Biochemist: The target is the ChsH2 C-terminal OB-fold domain-containing protein from Pseudomonadota: MHSSVQSRVQGGRLEPETLWLSGSRDKRTGRGVFPEVPETSPARPLYETITLSETASVYSFTVIHPNPKTGHPPFFLIYADFPEEVRVFGRLELPNGERPRIGMTVRAVAPSPSDEGAGAEEYVFVPADEVTR

The starting antibody Fv is: VH: EVQLVESGAEVKKPGSSVKVSCKASGDTFRQLMFSWVRQAPGQGLEWMGGIIVMFGITNYAQKFQGRVTITADESTSTAYMELSSLRSEDTAVYYCARITLEPLEQHQPYSYLDVWGQGTTVTVSS VL: QSALTQPASVSGSLGQSVTISCTGSSSDVGSLKYVSWYQQHPGKAPNLMIYDTNRASGVSNRFSGSKSGNTASLTISGLQAEDEADYYCSSSPSIIDFVFGGGTKLTVL

In silico complex, binder last:
């Protein structure tokens, strides 16, 4: 598991839980990597497990138009930069009609059970403009 | 850093299929995107298709649509390109390359091929 | 359809500068504006030299990329014998799609 989950409540409605991503930090350089280095990796002793921050900033984005024969709808793809100097690749979900922007604040959440974009998705990004405590 | 190592040379008969592998080093395979590019003897580079590993989303050049299948296996960190119904004109060196996405000022990312495999020679002879 | 046009060959003497052009159609906003350049020696894989106007890691500052209108250019200054190779421009109409120019053979005289 490369993540942890915490529930959020706002306005009396359950918001999607933040999926706290797990990475590794190189003990020698301080640089982070994602996903977490597996415990079985020969390099594992050189790293320590870290939990990435709740939010990241959109570094780049684009719209992916899958092959029409697959039936998959277009989706937003981003690189998200976390404060731990880790760049994480993923899909961004936005409310209807909204577009991504460079520098936009996002957080990871678990994919909806009905998501059909990729069978192996472990997380998806959503906007995180509101600070919660 | 990331290195791409391709499978060995193959000799095939017309009408058969070939499946070329491209093993990537490192623990970031799920976050990789790959392109397959071929080069016939004495000819230029020809794009065949690409894959976004995380989503299994592919796109193919129209010339190869229906004959090419690009896949990825996360458990072995290996991307594959399979070309079916081989003809003599499919004799070429087949390269895999990592796609890197570079952001520019606002809204227009672009991509390029920064790491290349050594190439796999496929010979189709009757 | 490939729409990137390169000269088939260029030549220059040792120490001179040469420029290789790459001209596209004005088809897509964004896709044509950003061209990458690859060097290929005989029997070797292509090697990224320039992405847009930036040099790839480890590439000599003798190589520079520029663009004006619908044309990208690769300039190689102070030609050396090892610069003799094939050079390809490429653009990406979408994230995972690529178009290559026909290639330019550089001969160092």

All structures and binding effects discussed here are computed predictions, not measurements.

Numbering each chain sequentially, would a candidate with VH Phe55Lys and Glu102Asp outcompete the starting design?

Structural biologist: No, it is predicted to lose. In the parent, VH Phe55 of CDR-H2 nestles among target Phe75, Leu77, Gly90, Arg91 and Glu121, while VH Glu102 of CDR-H3 has no stable contact. Lysine may sit poorly beside the positive Arg91, but the candidate cannot be placed reliably, and neither swap is isolated.

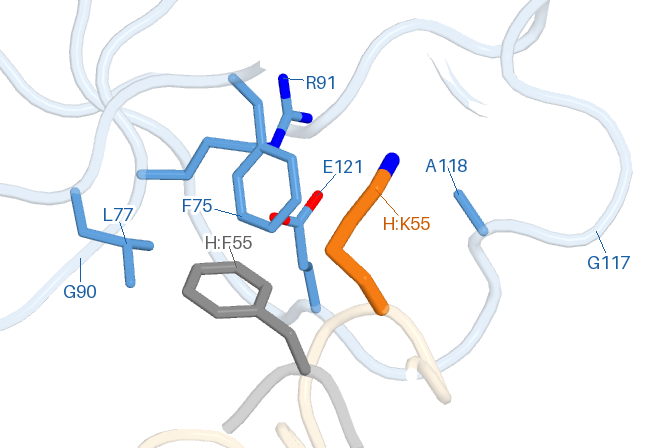
VH Phe55Lys, with the old side chain gray, the new one orange, and target residues including Phe75, Leu77 and Arg91 blue. Here and below, any dashes link polar atoms that lie close in one sampled model; some don't hold up in repeat predictions, and the text doesn't count them.

Biochemist: Is VH Ile52Tyr a weaker or stronger partner for the target?

Structural biologist: Weaker, the predictions suggest. This CDR-H2 isoleucine lies against target Ile64 and Phe89. Tyrosine may be too bulky for that hydrophobic spot, though there is no trustworthy model of its contacts.

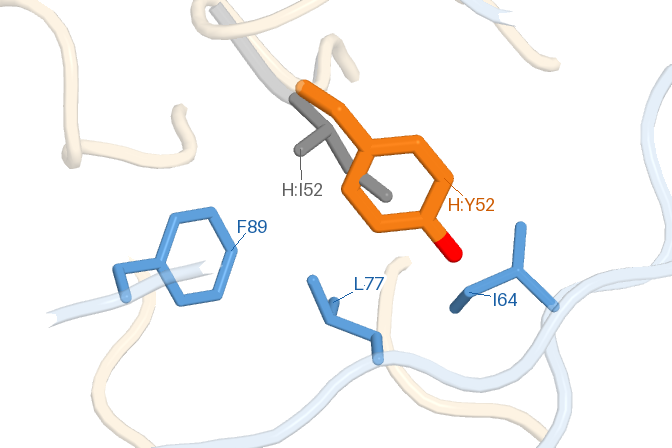
VH Ile52Tyr laid onto the parent's pose, with target Ile64, Leu77 and Phe89.

Biochemist: I'm thinking about VH Met54Val. Is it worth it?

Structural biologist: Probably not; binding is predicted to fall. VH Met54, also in CDR-H2, rests on target Phe89. The candidate's placement is uncertain, but a short, branched valine may lack the reach and flexibility to fit against that ring.

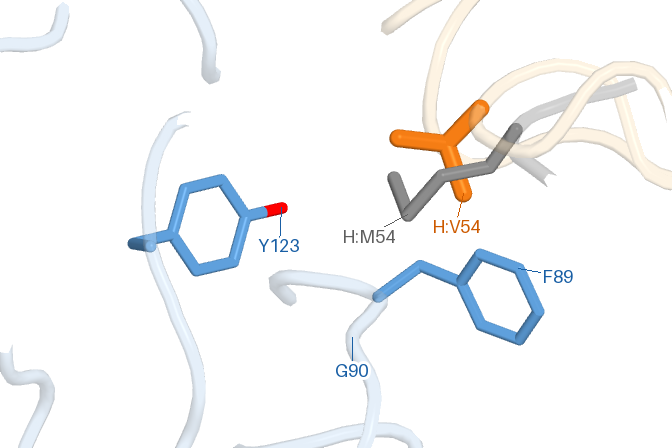
VH Met54Val, with target Phe89, Gly90 and Tyr123.

Biochemist: Would VH Met33His outcompete the parent?

Structural biologist: Plausibly not; they are modelled as evenly matched, so the parent stays. Either side chain at this CDR-H1 position meets target Phe89. VH Phe55 and Leu101 also gain that ring, and VH Gln31 reaches target Pro35, but VH Ile52 loses target Ile64 and VH Phe55 loses target Phe75. These changes may cancel out.

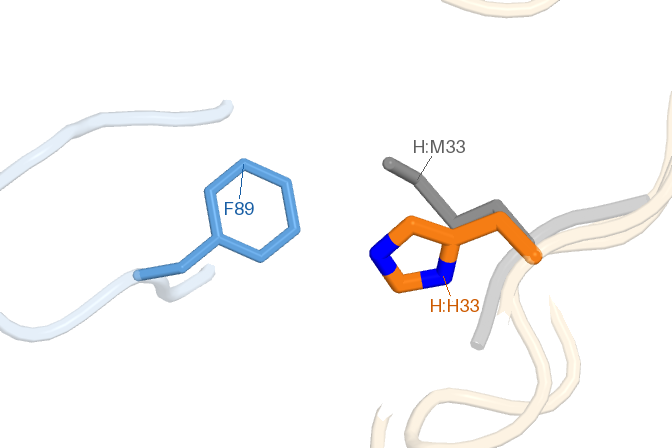
VH Met33His beside target Phe89, with the parent laid onto the new pose.

Biochemist: Do VH Met54Ile and His107Phe together make a weaker or stronger partner?

Structural biologist: Weaker, by prediction. In the parent, the methionine touches target Phe89 and the CDR-H3 histidine touches target Phe61; the new arrangement is unresolved. Isoleucine branches near the backbone, like valine, and may fit similarly badly, but the second swap could also contribute.

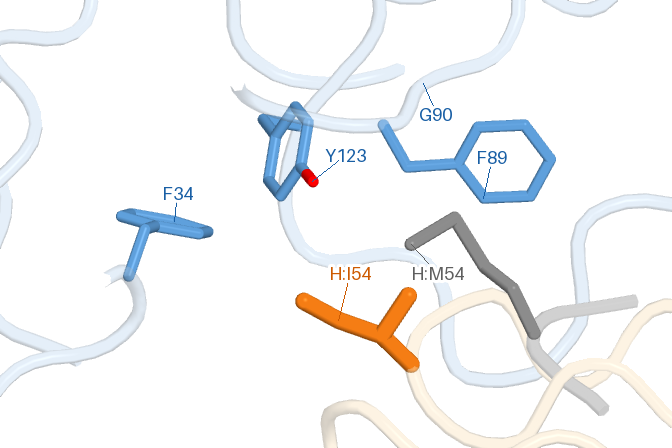
VH Met54Ile, with target Phe34, Phe89, Gly90 and Tyr123.

Biochemist: Is VH His107Tyr worth making?

Structural biologist: Not for binding; no change is expected. Tyrosine gives up the histidine's contact with target Phe61 and finds no lasting replacement. VH Met33 and Ile52 also lose target Phe89 and Ile64, respectively. The histidine's contact thus seems dispensable in this parent.

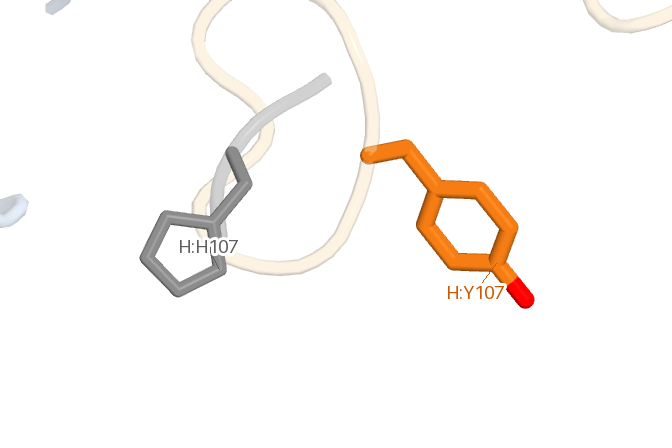
VH His107Tyr, with the parent laid onto the new pose and no target residue close enough to draw.

Biochemist: Would VH Phe55Thr beat the parent to the target?

Structural biologist: Plausibly not; their predicted binding is about equal. Threonine trades the ring's broad contacts for a light brush with target Gly119 and Glu121, while VH Met54 picks up target Gly90. A side chain can touch many residues without being essential.

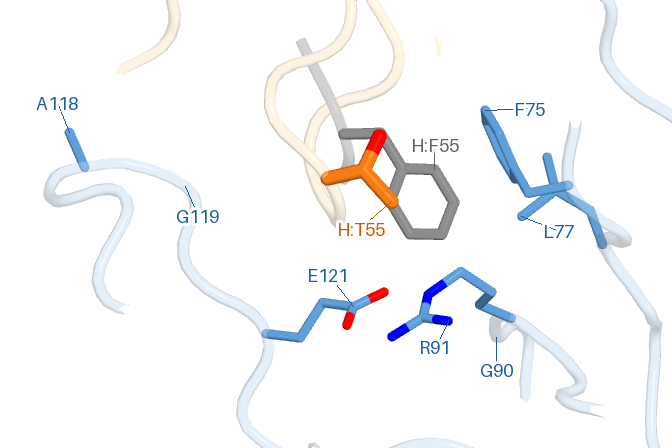
VH Phe55Thr, with target residues including Phe75, Leu77, Gly119 and Glu121.

Biochemist: Is the VH Leu104Asp candidate weaker or stronger?

Structural biologist: Far stronger in the predictions, and it becomes the parent. Neither residue at this CDR-H3 position holds a steady target contact. Nearby, VH His107 gains target Ile102 and VH Pro109 loses target Phe61, which hardly explains so large an effect. Aspartate may suit a solvent-facing position or favor a useful loop shape.

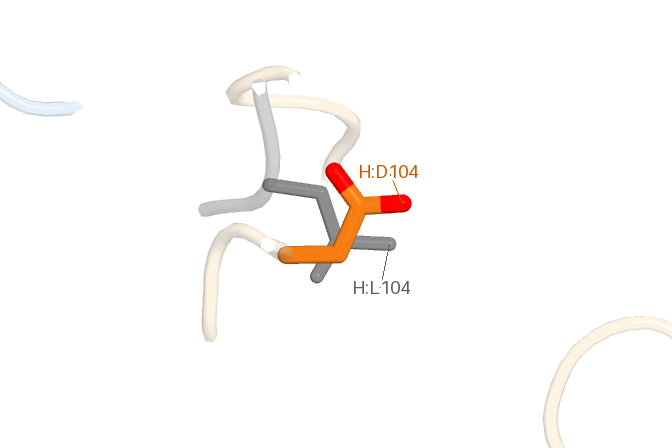
VH Leu104Asp, with no target residue close enough to draw.

Biochemist: What about VH Pro109Met? Worth it?

Structural biologist: Not for binding, which is expected to stay level, so proline remains. This CDR-H3 proline touches only target Thr62, whereas methionine spreads across Ser60, Phe61, Thr62, Ile78 and Tyr79. The cost of ordering a flexible side chain may offset the extra packing.

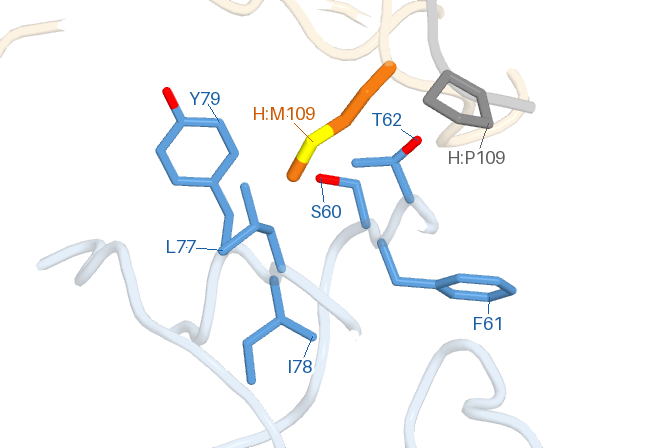
VH Pro109Met, with target residues including Ser60, Phe61, Thr62 and Tyr79.

Biochemist: Would VH Val53Pro with Pro109Leu outcompete the parent?

Structural biologist: Yes, it is predicted to, and both swaps carry forward. VH Leu109 keeps target Thr62 and adds the strand residues Ser60, Phe61 and Tyr79. In CDR-H2, VH Pro53 grazes target Ala120, where valine had no stable contact. Its neighbor VH Met54 now meets target Glu121 and Tyr123, forming a backbone-to-backbone hydrogen bond with Glu121. Proline may shape the loop while leucine adds hydrophobic packing, but neither can take sole credit.

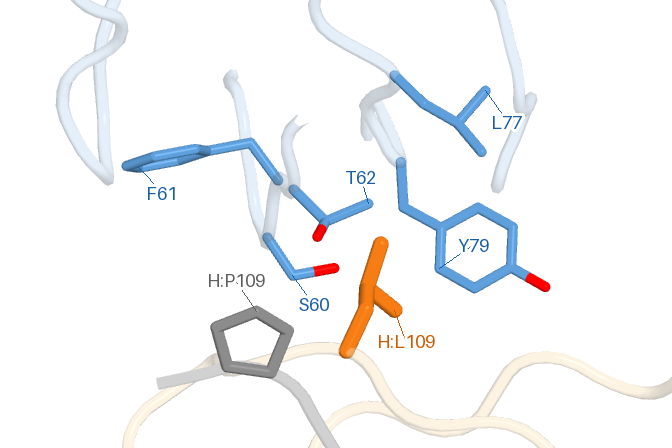
VH Pro109Leu, with target Ser60, Phe61, Thr62, Leu77 and Tyr79.

Biochemist: Does VH Arg30Gly make a weaker or stronger partner?

Structural biologist: Apparently neither, as modelled, so arginine stays. In this parent it has no persistent target contact, and glycine only skims target Phe34 and Pro35. A hydrogen bond from the VH Leu101 backbone to target Tyr79 disappears without evident cost.

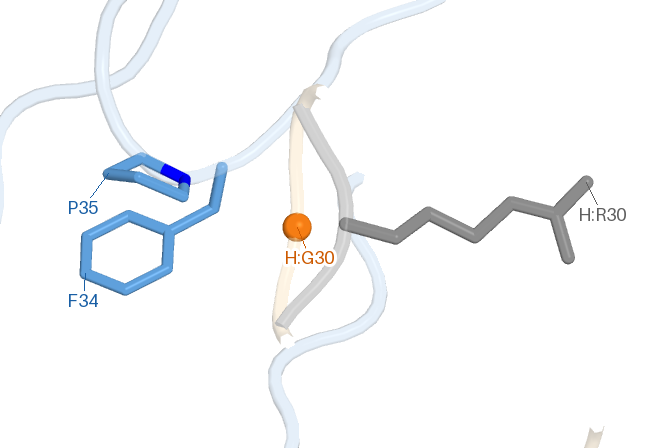
VH Arg30Gly, with target Phe34 and Pro35.

Biochemist: Is it worth pairing VH Met33Ile with VL Ile95Thr?

Structural biologist: Probably not; a drop in binding is predicted. VH Ile33 still meets target Phe89, and VL Thr95 in CDR-L3 keeps target Thr62 and Ile64, adding a hydrogen bond to Thr62. However, although VH Gln31 gains target Pro35, VH Met54, Phe55 and Ile57 lose their packing against target Glu121, Phe75 and Pro66, respectively. A looser CDR-H2 may outweigh the new bond, and either swap could be responsible.

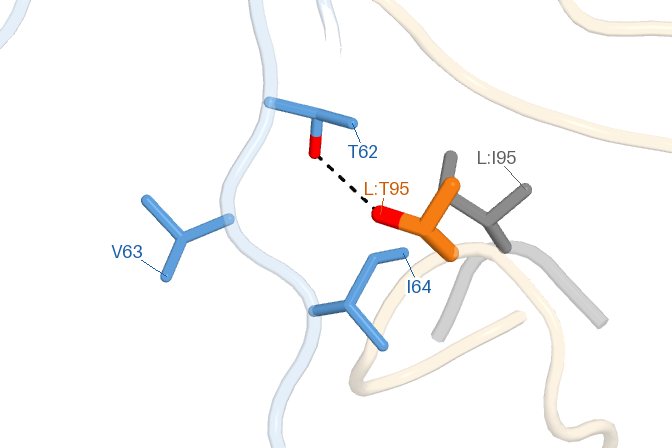
VL Ile95Thr, with target Thr62, Val63 and Ile64.

Biochemist: Would a candidate with VH Pro53Ile and Met54Asn outcompete the parent?

Structural biologist: No, it is expected to lose. Isoleucine drops proline's faint contact with target Ala120. Asparagine merely brushes target Ala120 and Glu121, giving up methionine's backbone hydrogen bond and its fit against Phe89, Glu121 and Tyr123. VH Met33 and Phe55 lose target Phe89 too. A short polar residue probably suits this aromatic patch poorly, though removing proline may also matter.

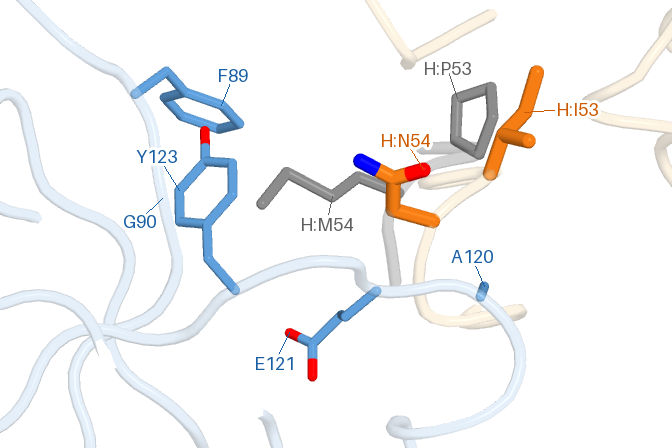
VH Met54Asn and Pro53Ile, with target residues including Phe89, Ala120, Glu121 and Tyr123.

Biochemist: Is VH Gln31Met a weaker or stronger partner?

Structural biologist: Stronger, it appears from the predictions, and it becomes the parent. The CDR-H1 glutamine touches target Phe34 and hydrogen-bonds to Tyr123. Methionine gives up that bond and lies against target Phe34, Pro35 and Phe89. These nonpolar rings seem to prefer a flexible hydrophobic neighbor to an amide.

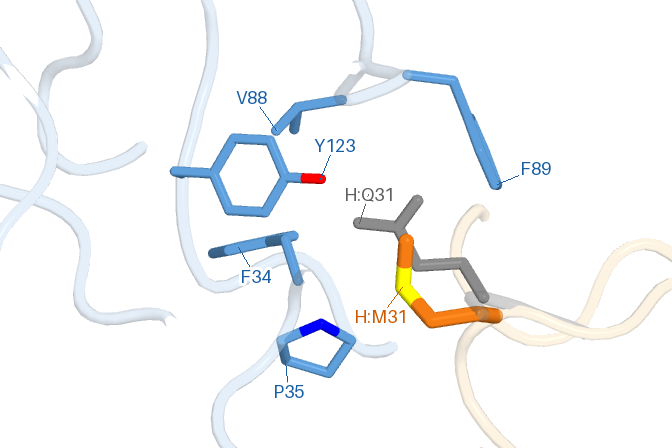
VH Gln31Met, with target residues including Phe34, Pro35, Phe89 and Tyr123.

Biochemist: I'm thinking about VH Met54Arg. Worth it?

Structural biologist: Probably not; computed binding falls. Methionine's contacts with target Phe89 and Tyr123 go, as do its backbone hydrogen bonds to Ala120 and Glu121. Arginine forms a salt bridge with target Asp115 but sits near the like-charged Arg91. The binder also shifts: VH Arg30 trades its salt bridge with target Glu122 for contacts with Tyr79 and Phe89, and VH Met31 loses target Phe34. Lost packing and repulsion plausibly outweigh the gains.

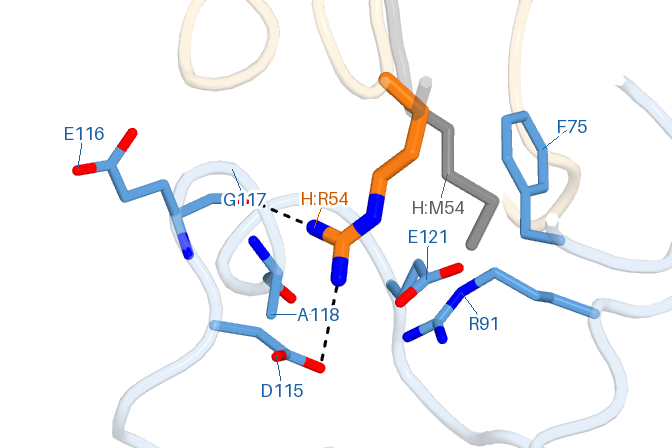
VH Met54Arg, with the parent laid onto the new pose and target residues including Arg91, Asp115 and Glu121.

Biochemist: Which candidate comes out best overall?

Structural biologist: The one carrying VH Gln31Met, Val53Pro, Leu104Asp and Pro109Leu. It is predicted to bind far better than the start, with moderate confidence in its interface. Its sequence is: VH: EVQLVESGAEVKKPGSSVKVSCKASGDTFRMLMFSWVRQAPGQGLEWMGGIIPMFGITNYAQKFQGRVTITADESTSTAYMELSSLRSEDTAVYYCARITLEPDEQHQLYSYLDVWGQGTTVTVSS VL: QSALTQPASVSGSLGQSVTISCTGSSSDVGSLKYVSWYQQHPGKAPNLMIYDTNRASGVSNRFSGSKSGNTASLTISGLQAEDEADYYCSSSPSIIDFVFGGGTKLTVL

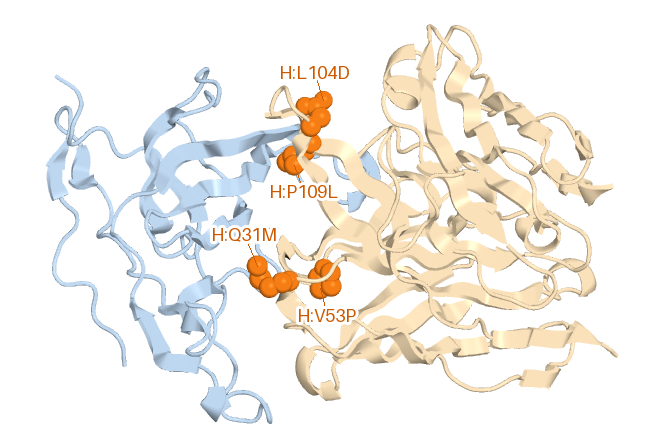
The final complex, with the target pale blue, the binder pale orange, and side chains that differ from the start as orange spheres.

Biochemist: So what does this target want from a binder?

Structural biologist: The predictions favor flexible hydrophobic side chains around target Phe89, especially methionine at VH 31 and 54, with the latter's backbone bonded to target Ala120 and Glu121. VH Leu101, Pro103 and Leu109 cover the target strands bearing Tyr59 to Thr62 and Tyr79, while VH Phe55 and Ile57 meet target Phe75, and VL Ile95 meets target Thr62 and Ile64. VH Pro53 and Leu109 are favored as a pair, and aspartate at VH 104 brings the largest predicted gain without a steady contact.

They disfavor valine or arginine at VH 54 and tyrosine at VH 52. Isoleucine or asparagine at VH 54, lysine at VH 55 and threonine at VL 95 are suspect, though each appears only alongside another swap. Extra contacts, even a new hydrogen bond or salt bridge, do not by themselves ensure better predicted binding.